Mutations in a nanobody designed against nuclear transport factor 2

The target is nuclear transport factor 2: MANFADVAKQFVEFYYHQFDADRKQLAPLYILTIRQRENSMLTFESASIAGVGGIVEKLSCLPFEKVKHAVSTLDAQPSENGGILILVTGALLVDEEERSMNYSQAFQLLPDGAGSYFIYNDIFKLVFG

The starting nanobody, numbered sequentially rather than by an antibody scheme: QVQLVESGGGVVQPGRSLRLSCAASGFDIRDSVMGWYRQAPGKQRELVASILIPFNFINYADSVKGRFTISRDNSKNTMYLQMNSLKPEDTAVYYCARSDSWRPYTEEDYPYWGQGTQVTVSS

The two are predicted to dock like this:
């Protein structure tokens, strides 16, 4: 099993690749399938949404046809209950725009009880100068 | 040494079920993307289902969605494919495969393969 730093790096690379390719397919990452609980929360630019259905709808309705995340920094810490706290800073390029937007995103991963992780908390914020 | 051993294949009538197993050794499946591929006679090998085990993230080919279920038991280091409502078109040799990358896009991104198990669906 990889340590928390390796998991965080691999997760962020996978997450943004999947997001940028087809963000409608992210739903399974936000579900605790063992207990069939949908308590995950996304806060996107100060709008908070709980539950996988609402989260996927929010991500699907973002006003981006094309998007690319470029990670600048990634830090991770182990957290309580076997979780991993991740902070990403980077640049977001949308559609045909020449200028990227800076962002910060925090993920709280938790174990699902069956040897996997899921996203429990997800906070995304554009960062303005 | 990485080894993958498929089992559970056989001959069944249409509409019946089979469960395939892929016993893994030489690595811990918890850190892997694993997948089931199949190859029908005269056809190219195609993805059936894959799982990114660290996140239980699963993809299915459109032709099997709703009928097949991929799963695993980490304590037995084994991946499974439950195949329900089998059709003659599902007849193929089924292979399990493993990738060290969390983003394998094509079968070439899976460097490790089992020897395959035959599934035949006929009346």
């Amino acid at each position: 099993m990889a340590n928390f730093a390796d998991v965080a790096k691999q997760f962020v690379e996978f997450y943004y690749h999947q997001f940028d390719a087809d963000r409608k397919q992210l739903a399974p990452l936000y579900i605790l399938t063992i207990r069939q609980r949908e308590n995950s929360m996304l806060t996107f630019e100060s709008a908070s949404i709980a539950g996988v259905g609402g989260i996927v709808e929010k991500l699907s309705c973002l006003p981006f046809e094309k998007v690319k995340h470029a990670v600048s920094t990634l830090d991770a810490q182990p957290s309580e209950n076997g979780g991993i706290l991740i902070l990403v800073t980077g640049a977001l390029l949308v559609d045909e725009e020449e200028r990227s937007m800076n962002y910060s995103q925090a993920f709280q991963l938790l174990p699902d009880g069956a040897g996997s992780y899921f996203i429990y908390n997800d906070i995304f914020k554009l960062v303005f100068g | 040494q990485v080894q993958l051993v498929e089992s559970g294949g056989g001959v069944v009538q249409p509409g019946r079920s089979l469960r395939l197993s892929c016993a893994a050794s030489g690595f811990d499946i918890r850190d892997s993307v694993m997948g089931w591929y199949r190859q029908a006679p005269g056809k190219q090998r195609e993805l059936v289902a894959s799982i990114l085990i660290p996140f239980n993230f699963i993809n299915y080919a459109d032709s099997v969605k709703g009928r097949f279920t991929i799963s695993r038991d980490n304590s037995k280091n084994t991946m499974y494919l439950q195949m329900n409502s089998l059709k003659p078109e599902d007849t193929a040799v089924y292979y399990c495969a493993r990738s060290d990358s969390w983003r394998p896009y094509t079968e070439e991104d899976y460097p490790y393969w089992g020897q395959g198990t035959q599934v035949t669906v006929s009346s």

All structures and effects on binding here are computed rather than measured, so they may be mistaken.

The first variant changes the nanobody's CDR2 loop, with P to I at position 54 and F to G at position 57. P54 makes a backbone-to-backbone hydrogen bond with target Y117, while F57 rests against target F14, Q18, P28 and L29. The pair is predicted to impair binding, so the starting design remains the parent. No reliable bound arrangement emerges. Removing a ring from a largely nonpolar patch is a plausible cost, but either mutation could be responsible.

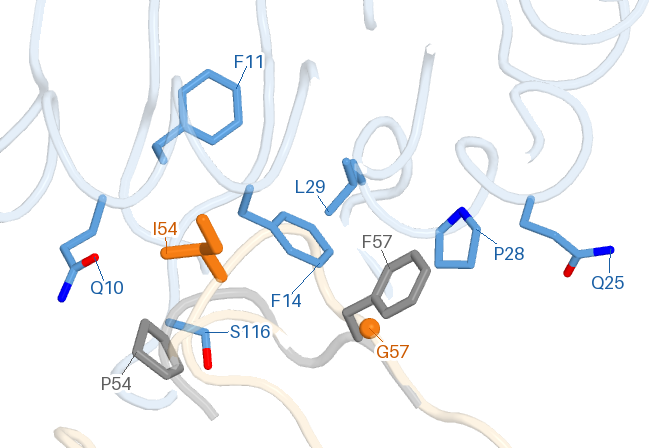
P to I at position 54 and F to G at position 57, overlaid on the parent's pose near target F14, P28, L29 and S116, with old side chains gray, new ones orange and target residues blue. These views use one predicted model apiece and draw its polar contacts as dashes; the text follows the consensus of the predictions, so the two can differ.

Next come F to H at position 55 and F to N at position 57. F55 sits among target F11, L29, L109, Y117 and F118, sharing L29 with its neighbor F57. Predicted affinity falls, and the nanobody cannot be placed with confidence. Both replacements are more polar, which probably suits these hydrophobic surroundings poorly.

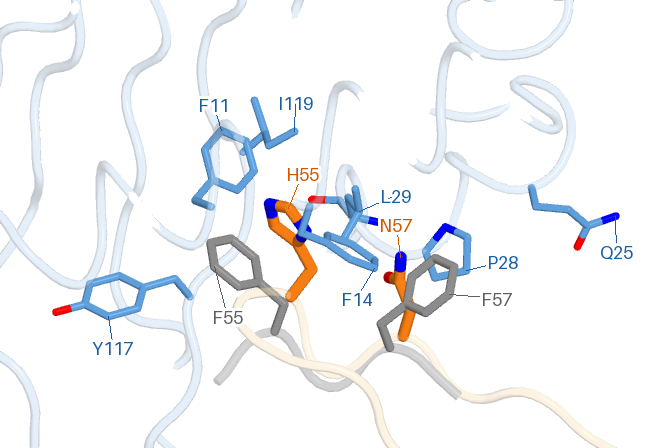
F to H at position 55 and F to N at position 57, overlaid on the parent's pose near target F11, F14, L29 and Y117.

In CDR3, Y to D at position 105 replaces a tyrosine that lies against target H17 and hydrogen bonds to it. The modelled interface improves, and this variant becomes the parent. D105 has no consistent contact with the target, so its contacts do not explain the gain.

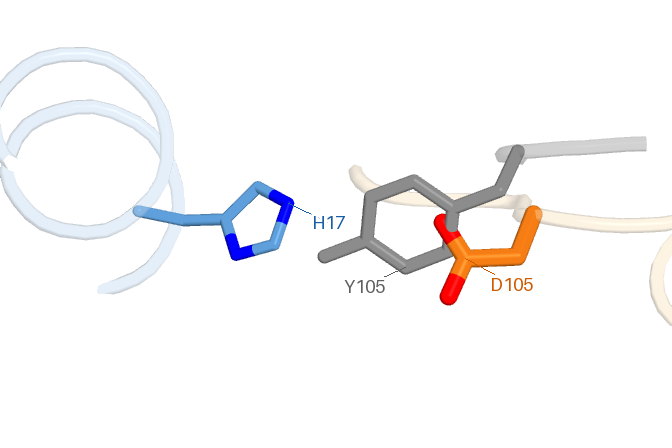
Y to D at position 105, beside target H17.

In the same loop, W to T at position 102 removes a broad indole ring from target V7, Q10 and F11. Predicted affinity falls sharply. The binding position becomes uncertain, probably because the small threonine cannot cover the same surface.

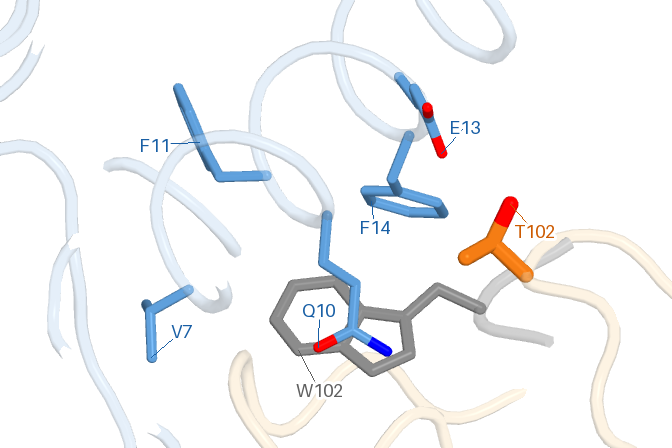
W to T at position 102, with target V7, Q10, F11 and F14.

Another variant combines P to G at position 54 with R to Y at position 103. P54 holds the backbone bond to target Y117, and R103, in CDR3, touches target F14 and H17, hydrogen bonding to the latter. This is a much poorer predicted binder, with no dependable placement. Glycine may loosen a loop that proline restrains, though this variant alone cannot separate the mutations.

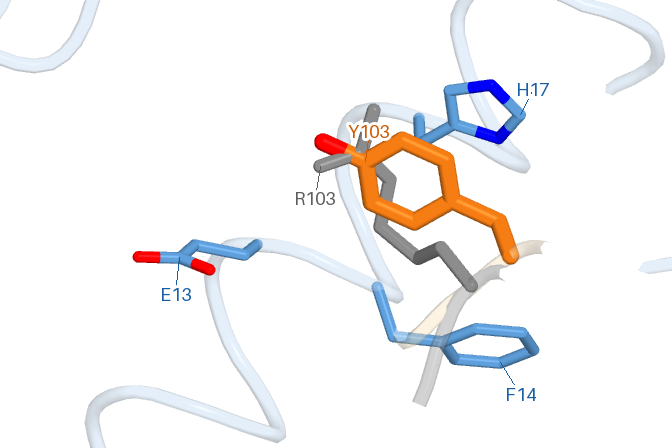
R to Y at position 103, with target E13, F14 and H17.

D to E at position 31 is paired with F to Y at position 57. D31, in CDR1, only grazes target N3, whereas F57 covers target F14, Q18, P28 and L29. The combination is predicted to improve binding, and both mutations pass into the parent. E31 makes no persistent contact. Y57 keeps target F14, P28 and L29, exchanges Q18 for Q25, and hydrogen bonds to the Q25 backbone. Keeping the ring while adding a hydroxyl is the likely benefit, although a contribution from E31 cannot be excluded.

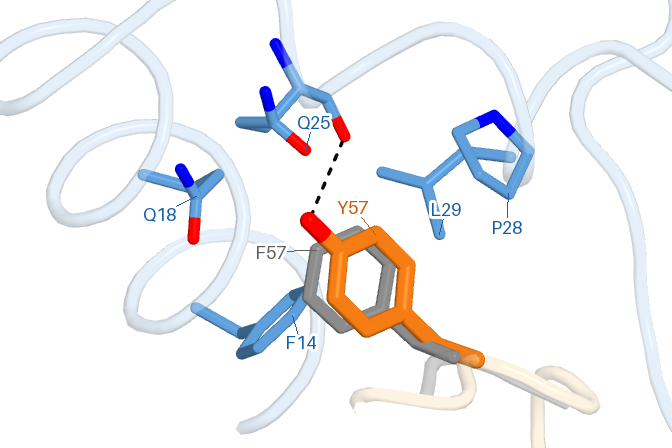
F to Y at position 57, among target F14, Q18, Q25, P28 and L29.

W to Y at position 102 substitutes another aromatic for the tryptophan lying on target V7, Q10 and F11. The modelled interface deteriorates markedly. Y102 touches only Q10, with which it forms a hydrogen bond. Nanobody F55 also gains target V7 but loses L29, L109 and F118. The new bond apparently cannot make up for lost nonpolar packing in both loops.

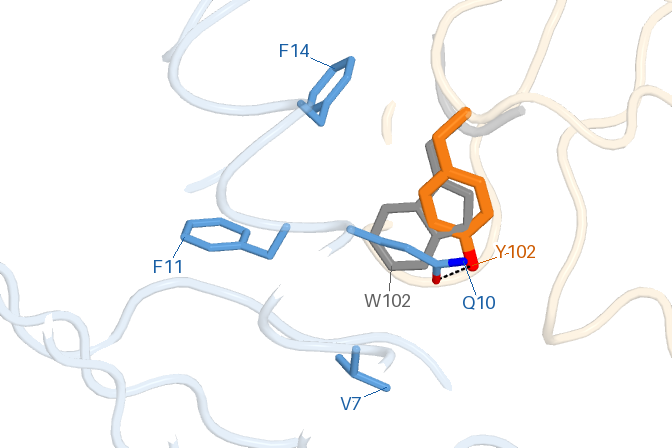
W to Y at position 102, near target V7, Q10, F11 and F14.

Back in CDR2, P to L at position 54 and F to D at position 55 alter the residue bonded to target Y117 and the ring held among target F11, L29, L109, Y117 and F118. Predicted affinity falls steeply, and no convincing complex forms in the model. Burying a carboxylate among hydrophobic residues is probably costly, and the leucine may add to the harm.

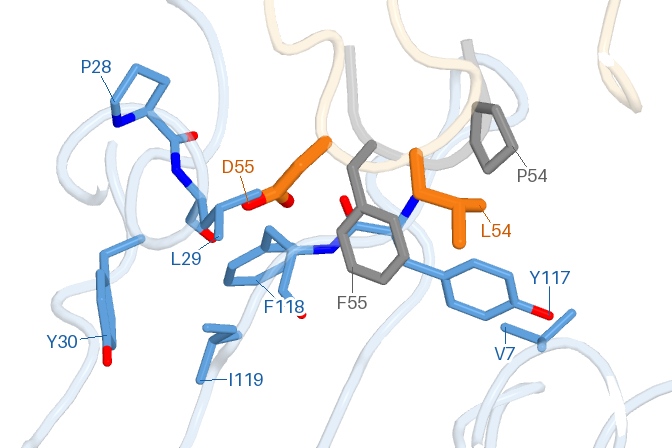
P to L at position 54 and F to D at position 55, overlaid on the parent's pose near target V7, L29, Y117 and F118.

F to W at position 55 enlarges the ring in that same target cluster, while Y to I at position 57 replaces the tyrosine on target F14, Q25, P28 and L29. Together they are predicted to impair binding severely. The bound orientation is unresolved. Both new residues are hydrophobic, which suggests that shape matters too: tryptophan may be too bulky, and isoleucine has neither a flat ring nor a hydroxyl.

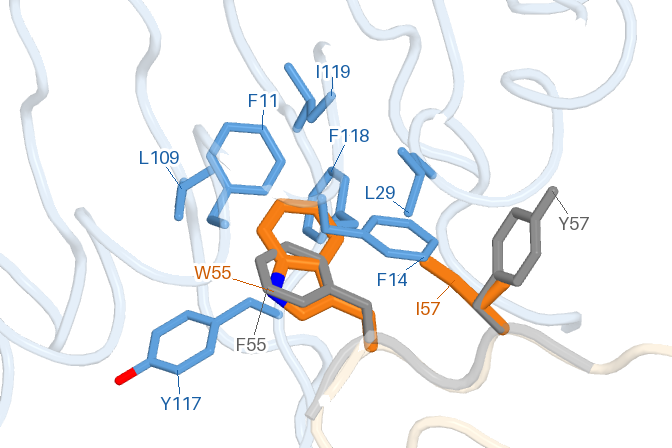
F to W at position 55 and Y to I at position 57, overlaid on the parent's pose near target F11, F14, L29, L109 and F118.

R to Y at position 103 now appears alone, replacing an arginine that leans on target F14 and H17. Predicted affinity rises, and the variant becomes the parent. Y103 retains both contacts and adds target E13. A rigid ring may fit against these aromatic side chains better than flexible arginine does. The earlier loss with this mutation therefore points to the glycine at position 54, alone or in combination.

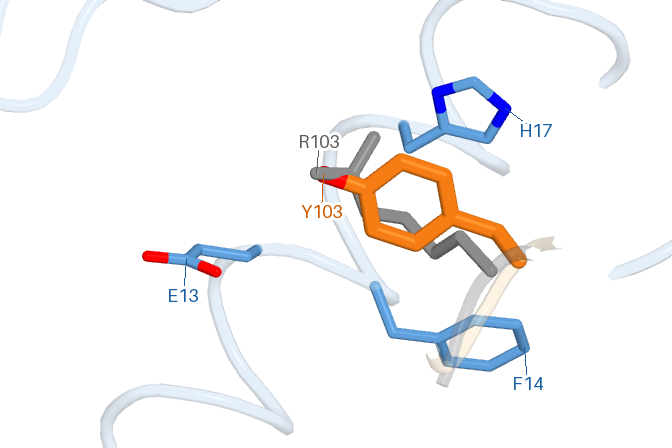
R to Y at position 103, beside target E13, F14 and H17.

P to L at position 54, also on its own, changes the residue whose backbone pairs with target Y117. The result is a poorer predicted binder. L54 keeps the hydrogen bond and adds packing against target M1, V7 and Y117. However, nanobody F55 loses target L29, L109 and F118 while picking up V7 and Q10. Proline's likely role is to shape the loop so that its neighbor stays seated.

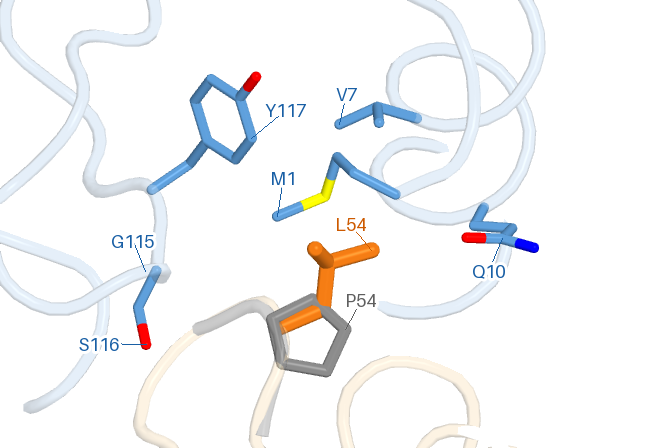
P to L at position 54, with target M1, V7, Q10 and Y117.

P to L at position 54 is then joined by N to Y at position 56. The proline bonds to the backbone of target Y117, and N56 only brushes target S116. The modelled interface deteriorates greatly, leaving no trustworthy pose. Since the loss exceeds that with leucine alone, the tyrosine may crowd or further distort the loop.

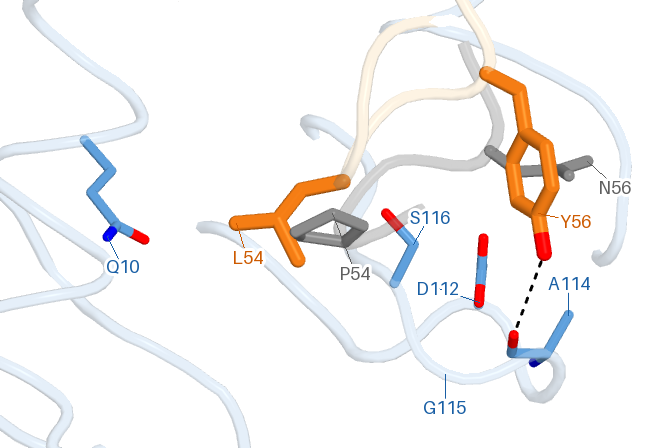
P to L at position 54 and N to Y at position 56, near target Q10, D112, A114, G115 and S116.

Y to N at position 57 comes with W to M at position 102. Y57 spans target F14, Q25, P28 and L29, and in this parent W102 meets target Q10, F11 and F14. The variant is a far poorer predicted binder, and its position on the target is unclear. Losing aromatic surface from both loops is the probable cause, with each mutation's share unknown.

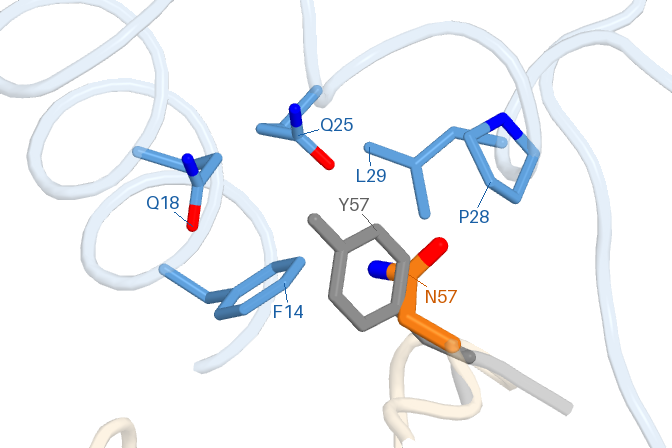
Y to N at position 57, overlaid on the parent's pose near target F14, Q25, P28 and L29.

F to R at position 55 replaces the ring enclosed by target F11, L29, L109, Y117 and F118. This is predicted to impair binding strongly, and the model settles on no clear complex. The site likely offers little to compensate for stripping water from a charged group.

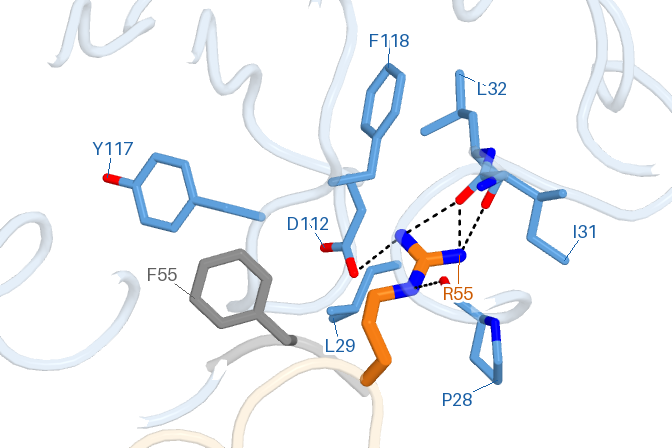
F to R at position 55, with target L29, D112, Y117 and F118.

Y to E at position 57 changes the residue that contacts target F14, Q25, P28 and L29 and bonds to the Q25 backbone. Predicted affinity falls a long way. E57 retains only P28 and L29, although nanobody E31 gains a hydrogen bond to target N3. Charged glutamate has no ring to lay against F14 and cannot donate a hydrogen bond from its side chain, which probably accounts for the loss.

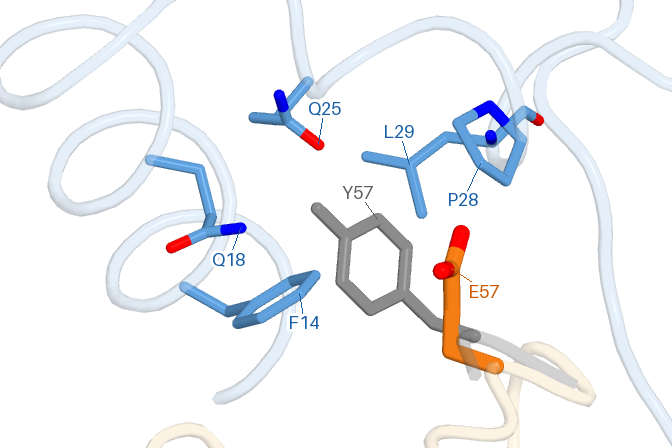
Y to E at position 57, among target F14, Q18, Q25, P28 and L29.

The best design of the series carries D to E at position 31, F to Y at position 57, R to Y at position 103 and Y to D at position 105. It is a far better predicted binder than the start, and its interface is modelled with confidence.

Its sequence is: QVQLVESGGGVVQPGRSLRLSCAASGFDIRESVMGWYRQAPGKQRELVASILIPFNYINYADSVKGRFTISRDNSKNTMYLQMNSLKPEDTAVYYCARSDSWYPDTEEDYPYWGQGTQVTVSS

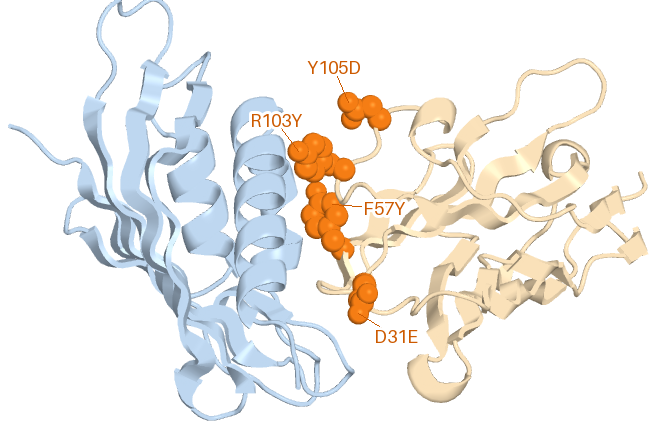
The whole final complex, with the target pale blue, the nanobody pale orange and the side chains that differ from the start as orange spheres.

Against this target, the predictions favor aromatic side chains at nanobody positions 55, 57, 102 and 103. Phenylalanine at 55 fits the hydrophobic cluster of target F11, L29, L109, Y117 and F118. Tyrosine at 57 covers target F14, P28 and L29 and bonds to the Q25 backbone. Tryptophan at 102 and tyrosine at 103 cover the target helix from Q10 to H17. Proline is preferred at 54, where the backbone bonds to target Y117. In support, nanobody L52 touches target F14, and nanobody I53 and R72 hydrogen bond to target S116, though these positions are never varied. Position 105 does better with aspartate than tyrosine, even without a lasting contact.

The predictions argue against charge at 55 or 57, smaller side chains at 102, and replacing the proline at 54. They also disfavor new contacts that come at the price of drawing nanobody F55 away from its hydrophobic partners.